Side-chain swaps in a nanobody against a glycogen-binding domain protein

The starting design is a 116-residue nanobody (VHH) modelled against an AMP-activated protein kinase glycogen-binding domain-containing protein from the PVC group of bacteria.

Target sequence: MTTQSTKGRKRVRFQLRADPGSTVCVAGSFNEWDPAKKKMKYTGSVYAATLMLHPGRYEYKFVVDDIWCVDPECPDWVPNDQGSLNSVIVVA

Starting nanobody: QVQLQESGGGLVQAGGSLRLSCAASGNISGIQYQGWYRQAPGKEREFVAGIIGRYTFYADSVKGRFTISRDNAKNTVYLQMNSLKPEDTAVYYCAAFDIRIDKTYWGQGTQVTVSS

Predicted starting complex, target first:
Amino acid sequence: MTTQSTKGRKRVRFQLRADPGSTVCVAGSFNEWDPAKKKMKYTGSVYAATLMLHPGRYEYKFVVDDIWCVDPECPDWVPNDQGSLNSVIVVA
Amino acid sequence: QVQLQESGGGLVQAGGSLRLSCAASGNISGIQYQGWYRQAPGKEREFVAGIIGRYTFYADSVKGRFTISRDNAKNTVYLQMNSLKPEDTAVYYCAAFDIRIDKTYWGQGTQVTVSS
């Protein structure tokens, strides 16, 4: 069993351009696909959140008022087991 | 509305080959992803292969043996399956995903049976 140090994590910013008044979350392989773990904040033009992630490859989606969608501003998408797509981010 | 129709399934001996076809019809203008999935008896459906534009994706269990391709003139996606094994036995489903409305369309499936 191996544990990794938290000192290797990088700041990773997620953003989604959407109208204010929605509940926007990010879910992915980094948080057990649980949108309740990371709600994004409206910053006047975009919803944004920053996560600290170890280097690696992650898959994610945004959840807007309970509707799951890919990141439209990041066109790196891959198939999932549900017949749809996930967004991909690689943290260097 | 999008309709998908699979064909090309059947019975084949281990080591053999089959080519599956998935013809798409209807309002396909929003379809950006197409793929193949399979479901064996008693198991959950699993991803086999997918295509987005010119990029292709494969499950580890089929890499090197299966090839997905698309004929845009015929609106048809193919799955060439070589070096078939008994564990490839399943109902194969074609899927198409409209990314703009987050909607997946499924075919009715075609049976592939690989005998030893």

Numbering is sequential along each chain. The nanobody sits mainly on target residues 77–85, a pair of strands and their connecting loop. Y33 in CDR1, I52 and F57 in CDR2, F97 and I99 in CDR3, and framework F47 pack against a surface formed by target V70, W77, V78, P79, S84 and L85. Framework Y37 and W106 and CDR3 T104 meet target G83, with Y37 and T104 hydrogen bonding to the target backbone at N80 and G83, respectively. All swaps are in the nanobody, and each mutant is built on and compared with the running best. Every structure and every rise, fall or tie in rank is a computational estimate, not a measurement.

1. Y33L ranks lower than the starting design. The CDR1 tyrosine lies against target P79 and L85, whereas the leucine mutant has no reliable pose. Leucine is hydrophobic but lacks the broad, flat ring that may be needed to cover both residues.

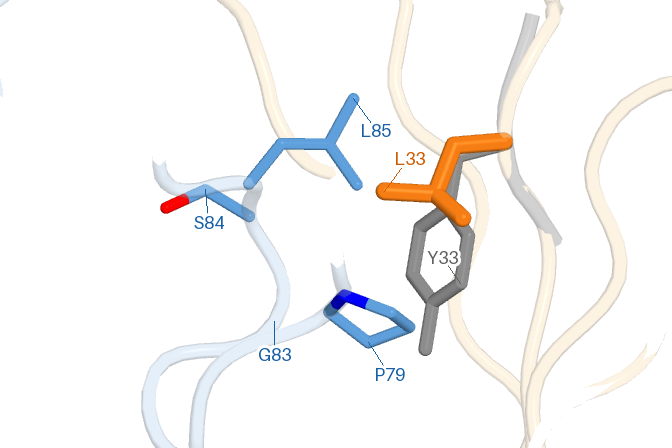
Y33L overlaid on the earlier pose near target P79 and L85, with the old side chain gray, the new one orange and target residues blue. In every panel, a dashed line is a polar contact in that particular model; the text goes by what most predictions agree on, which may be fewer bonds.

2. I52T/F97I also ranks lower. Nanobody I52 and F97 both touch target L85, and F97 also reaches S84. The mutant cannot be placed with confidence. Smaller side chains may leave L85 poorly covered, although neither swap is tested alone.

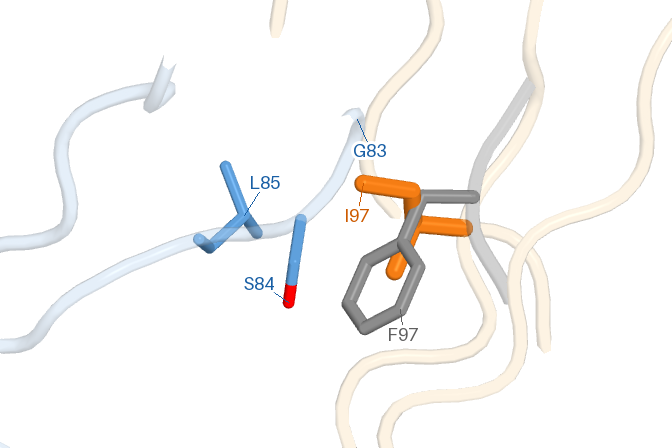
F97I beside target G83, S84 and L85.

3. F57L/T104Y ranks far lower. Nanobody F57 rests on target V78 and P79, while T104 hydrogen bonds to the backbone of target G83. The new pose is uncertain, so the cause could be the lost ring, a bulky tyrosine crowding the target loop, or both.

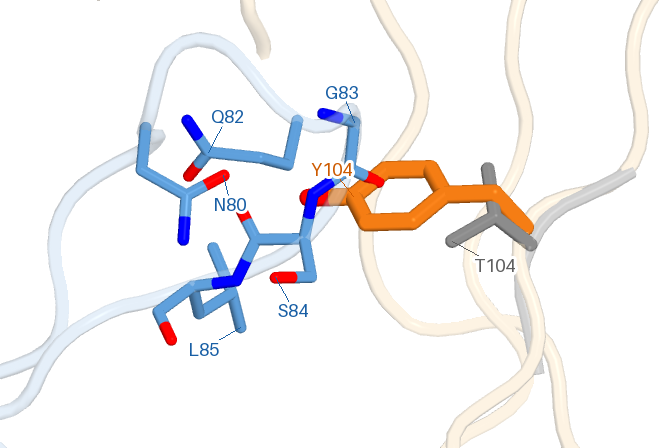
T104Y overlaid on the earlier pose near target Q82, G83 and S84.

4. With Y33Q/F97T, the rank falls sharply. Both aromatic rings next to target L85 give way to polar side chains, and no dependable pose emerges. Together, the swaps probably remove too much nonpolar surface.

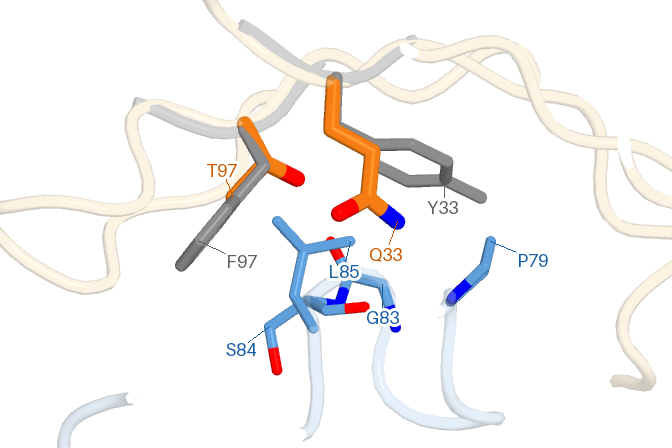
Y33Q/F97T overlaid on the earlier pose near target P79, S84 and L85.

5. Y33M ranks lower. Methionine is long and nonpolar, yet the model finds no convincing placement for this mutant. As with leucine, hydrophobicity alone seems unable to replace the ring's fit against target P79 and L85.

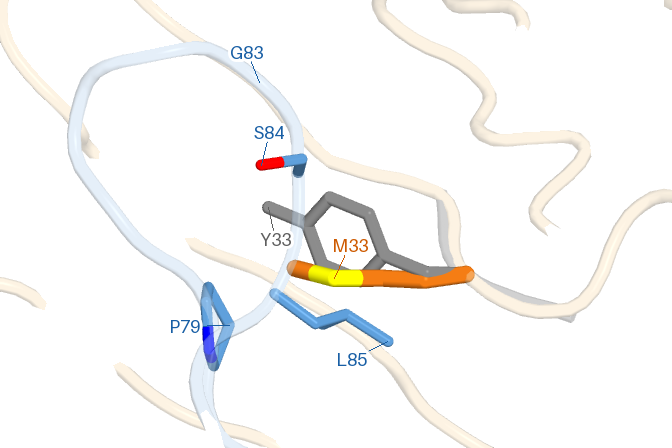
Y33M overlaid on the earlier pose near target P79 and L85.

6. F57R/F97V ranks about level with the starting design and is not kept. The pose shifts: nanobody R57 leaves target V78 and P79 to form a salt bridge with D76 and a backbone hydrogen bond to W77, while V97 touches only target S84. Nanobody Y33, F47, I52 and R57 now pack against target W77, but Y33 loses P79 and Y37 loses N80 and D81. The gains and losses appear to cancel.

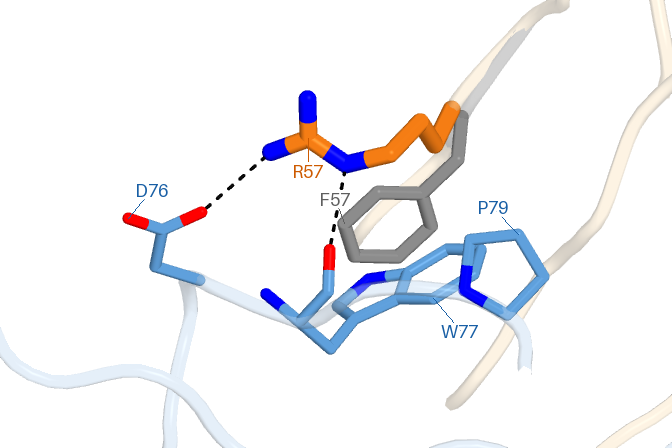
F57R near target D76, W77 and P79, with the old nanobody overlaid on the new pose.

7. T56L leaves the rank essentially unchanged and is set aside. Neither side chain makes a lasting target contact from this CDR2 position, so the added hydrophobic surface seems to have nothing to meet.

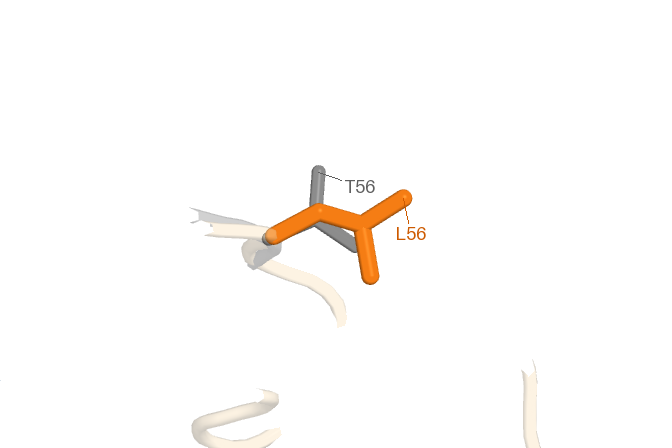
T56L, with no target residue close enough to be drawn.

8. Y33T/I52R ranks lower. The original nanobody residues both contact target L85, and without them the pose is unresolved. A small polar residue and a charged one plausibly suit this nonpolar patch poorly, but their effects cannot be separated.

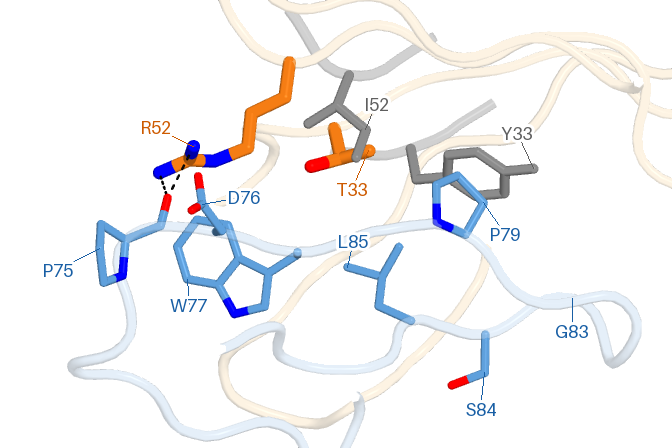
Y33T/I52R near target D76, W77, P79 and L85.

9. Q32D/I52L ranks higher and becomes the running best. Nanobody L52 keeps the contact with target L85, while D32 gives up the glutamine's marginal contact with target W77. Elsewhere, nanobody D102 gains a salt bridge to target K61, Y37 loses its hydrogen bond to target N80, and I99 leaves target V70. The salt bridge may help, but the contacts do not show which swap is responsible.

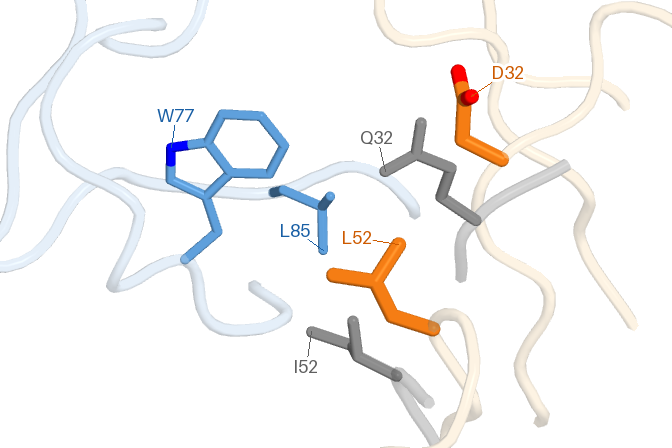
Q32D/I52L near target W77 and L85.

10. Y55R ranks higher and is carried forward with Q32D/I52L. The CDR2 tyrosine has no stable target contact, whereas arginine forms a salt bridge with target D76 and a hydrogen bond to the backbone of W77. Nanobody L52 also gains packing against target W77. Arginine's long reach and charged, hydrogen-donating tip appear well matched to this acidic site.

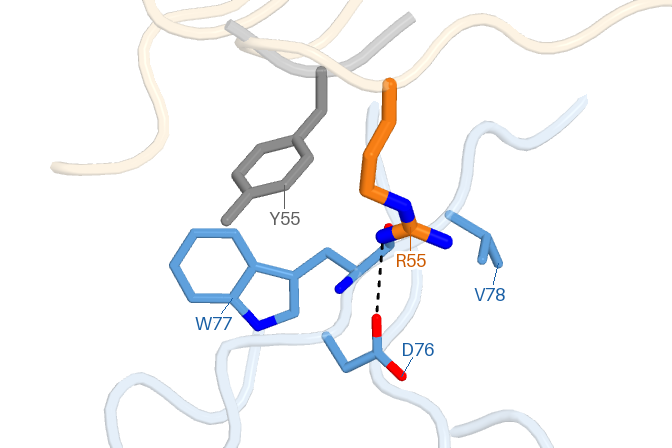
Y55R beside target D76, W77 and V78.

11. Y33S ranks far lower than the running best. Serine is too short to replace the ring against target P79 and L85, and the mutant lacks a trustworthy pose. The contacts added elsewhere do not seem to compensate.

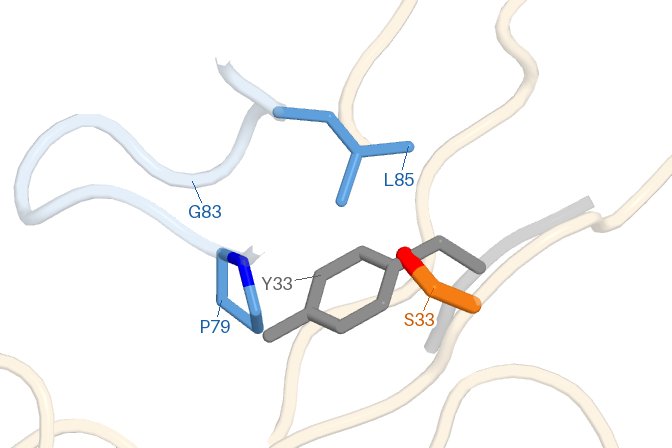
Y33S near target P79, G83 and L85.

12. R55K/D102K ranks much lower. Nanobody K55 keeps the salt bridge to target D76 but not the hydrogen bond to W77. In CDR3, K102 touches target C69 instead of pairing with K61, and I99 loses the contact it has had with target L85. Repulsion between nanobody K102 and target K61 may contribute, as may the missing hydrogen bond.

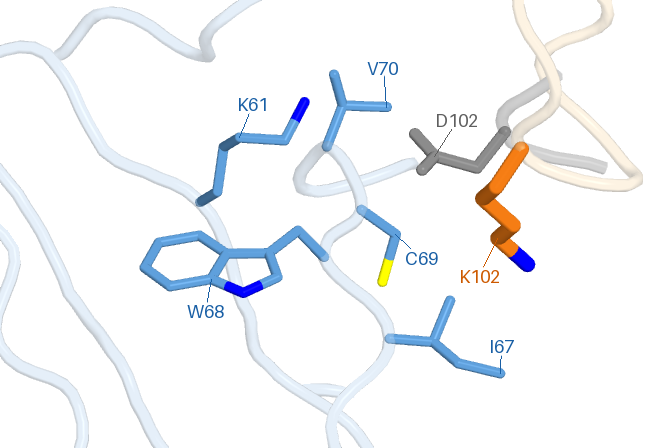
D102K near target K61, C69 and V70.

13. R55I ranks lower. Isoleucine can form neither the salt bridge to target D76 nor the hydrogen bond to W77, and nanobody L52 loses its packing on W77 as well. This single swap supports the inference that the arginine's polar contacts account for its advantage.

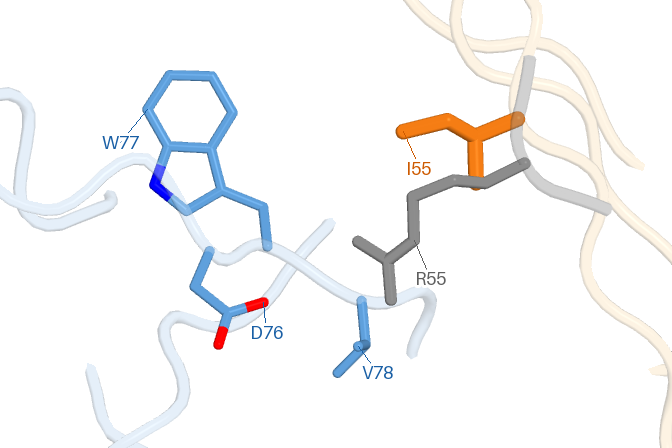
R55I beside target D76, W77 and V78.

14. For Y33V/F97D, the rank is far lower. The nanobody rings covering target P79, S84 and L85 are removed, and no pose is well supported. Valine probably fills too little space, and aspartate would be costly to bury beside a leucine.

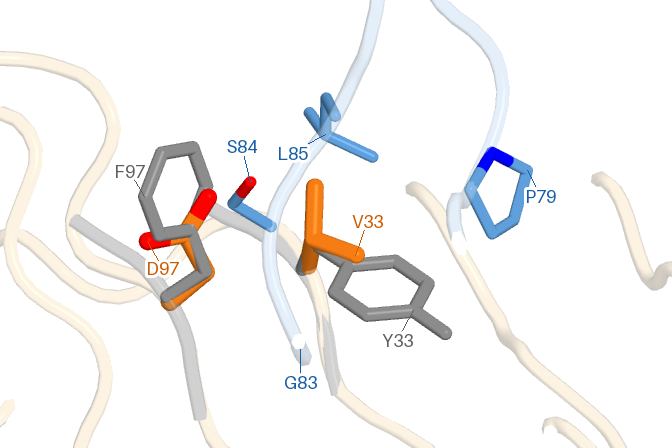
Y33V/F97D overlaid on the earlier pose near target P79, S84 and L85.

15. Y33I ranks far lower. Like the other nonpolar replacements here, isoleucine gives no well-defined complex. Its branched shape is presumably a poor substitute for a flat ring against target P79 and L85.

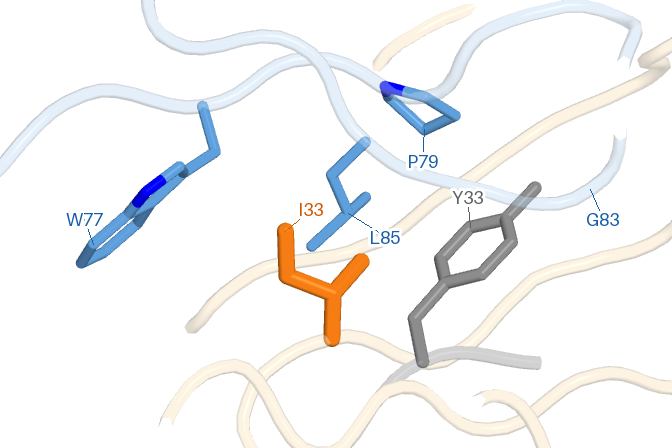
Y33I near target W77, P79 and L85.

16. R54T/D102Q ranks higher, and both swaps join the running best. Nanobody position 54 has no persistent target contact before or after. Q102 trades the salt bridge with target K61 for packing on C69 and a hydrogen bond to the backbone of V70, so that bridge is dispensable here. A neutral amide may reach the backbone without the repulsion a lysine would meet, although R54T could also contribute.

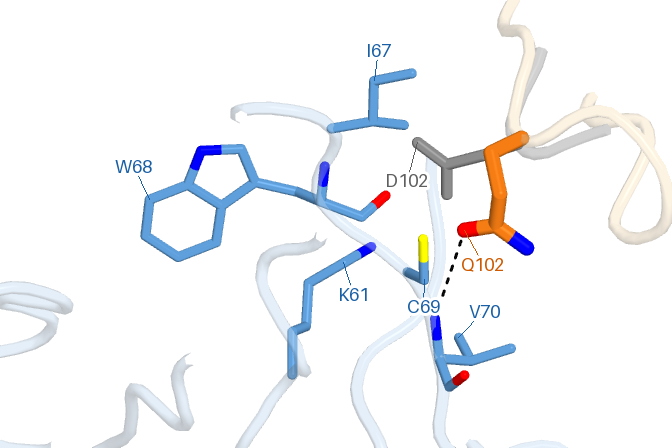
D102Q near target K61, C69 and V70.

17. Y33L/I99W ranks far lower. Nanobody Y33 covers target P79 and L85, and I99 lies against target W77 and L85; the mutant's placement is unreliable. Tryptophan may crowd this site, but Y33L already lowers the rank of the starting design on its own, so the effect of I99W is unclear.

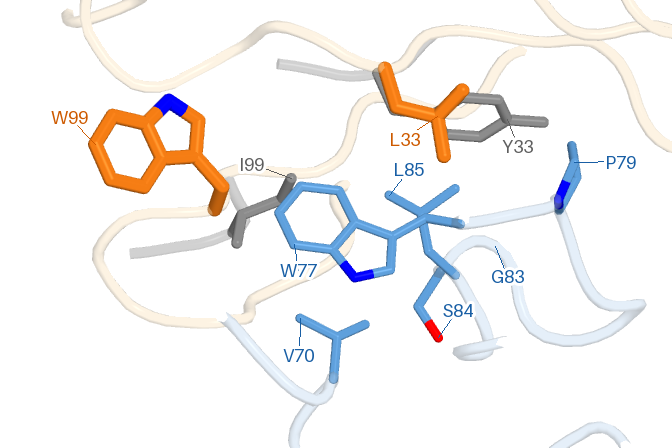
Y33L/I99W overlaid on the earlier pose near target W77, P79 and L85.

The best design overall is mutant 16, carrying Q32D/I52L/R54T/Y55R/D102Q. It ranks far higher than the starting design, and its interface is predicted with moderate confidence.

Final nanobody: QVQLQESGGGLVQAGGSLRLSCAASGNISGIDYQGWYRQAPGKEREFVAGILGTRTFYADSVKGRFTISRDNAKNTVYLQMNSLKPEDTAVYYCAAFDIRIQKTYWGQGTQVTVSS

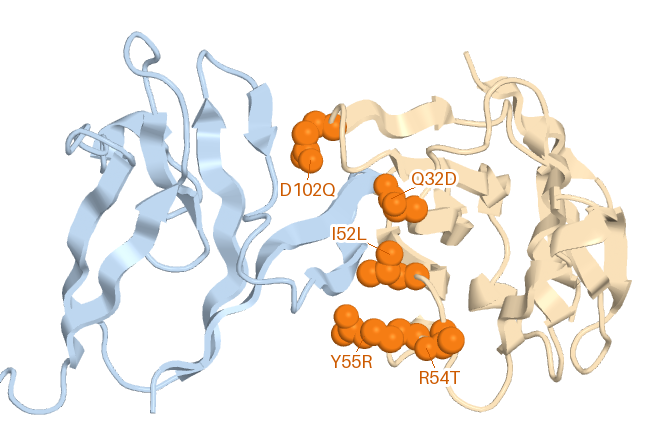
The final complex, with the target pale blue, the nanobody pale orange and side chains that differ from the start as orange spheres.

Against this target, the predictions favor a nonpolar core over target W77, P79 and L85, bordered by polar contacts. Nanobody Y33 has the strongest support, since every mutant replacing it ranks lower, although no other aromatic residue is tried. The best design completes this core with aliphatic L52 and I99 and aromatic F47, F57 and F97, though the rings at 57 and 97 can be exchanged together for arginine and valine at similar rank in a shifted pose. Nanobody Y37, T104 and W106 hold the loop around target G83.

At the edges, the predictions favor arginine at nanobody position 55, reaching target D76 and the W77 backbone, and, less certainly, glutamine at 102, reaching the target V70 backbone. They argue against non-aromatic residues at 33 and nonpolar isoleucine at 55. Paired swaps also suggest avoiding polar or charged side chains at 52 and 97, added bulk at 99 and 104, and a positive charge near target K61.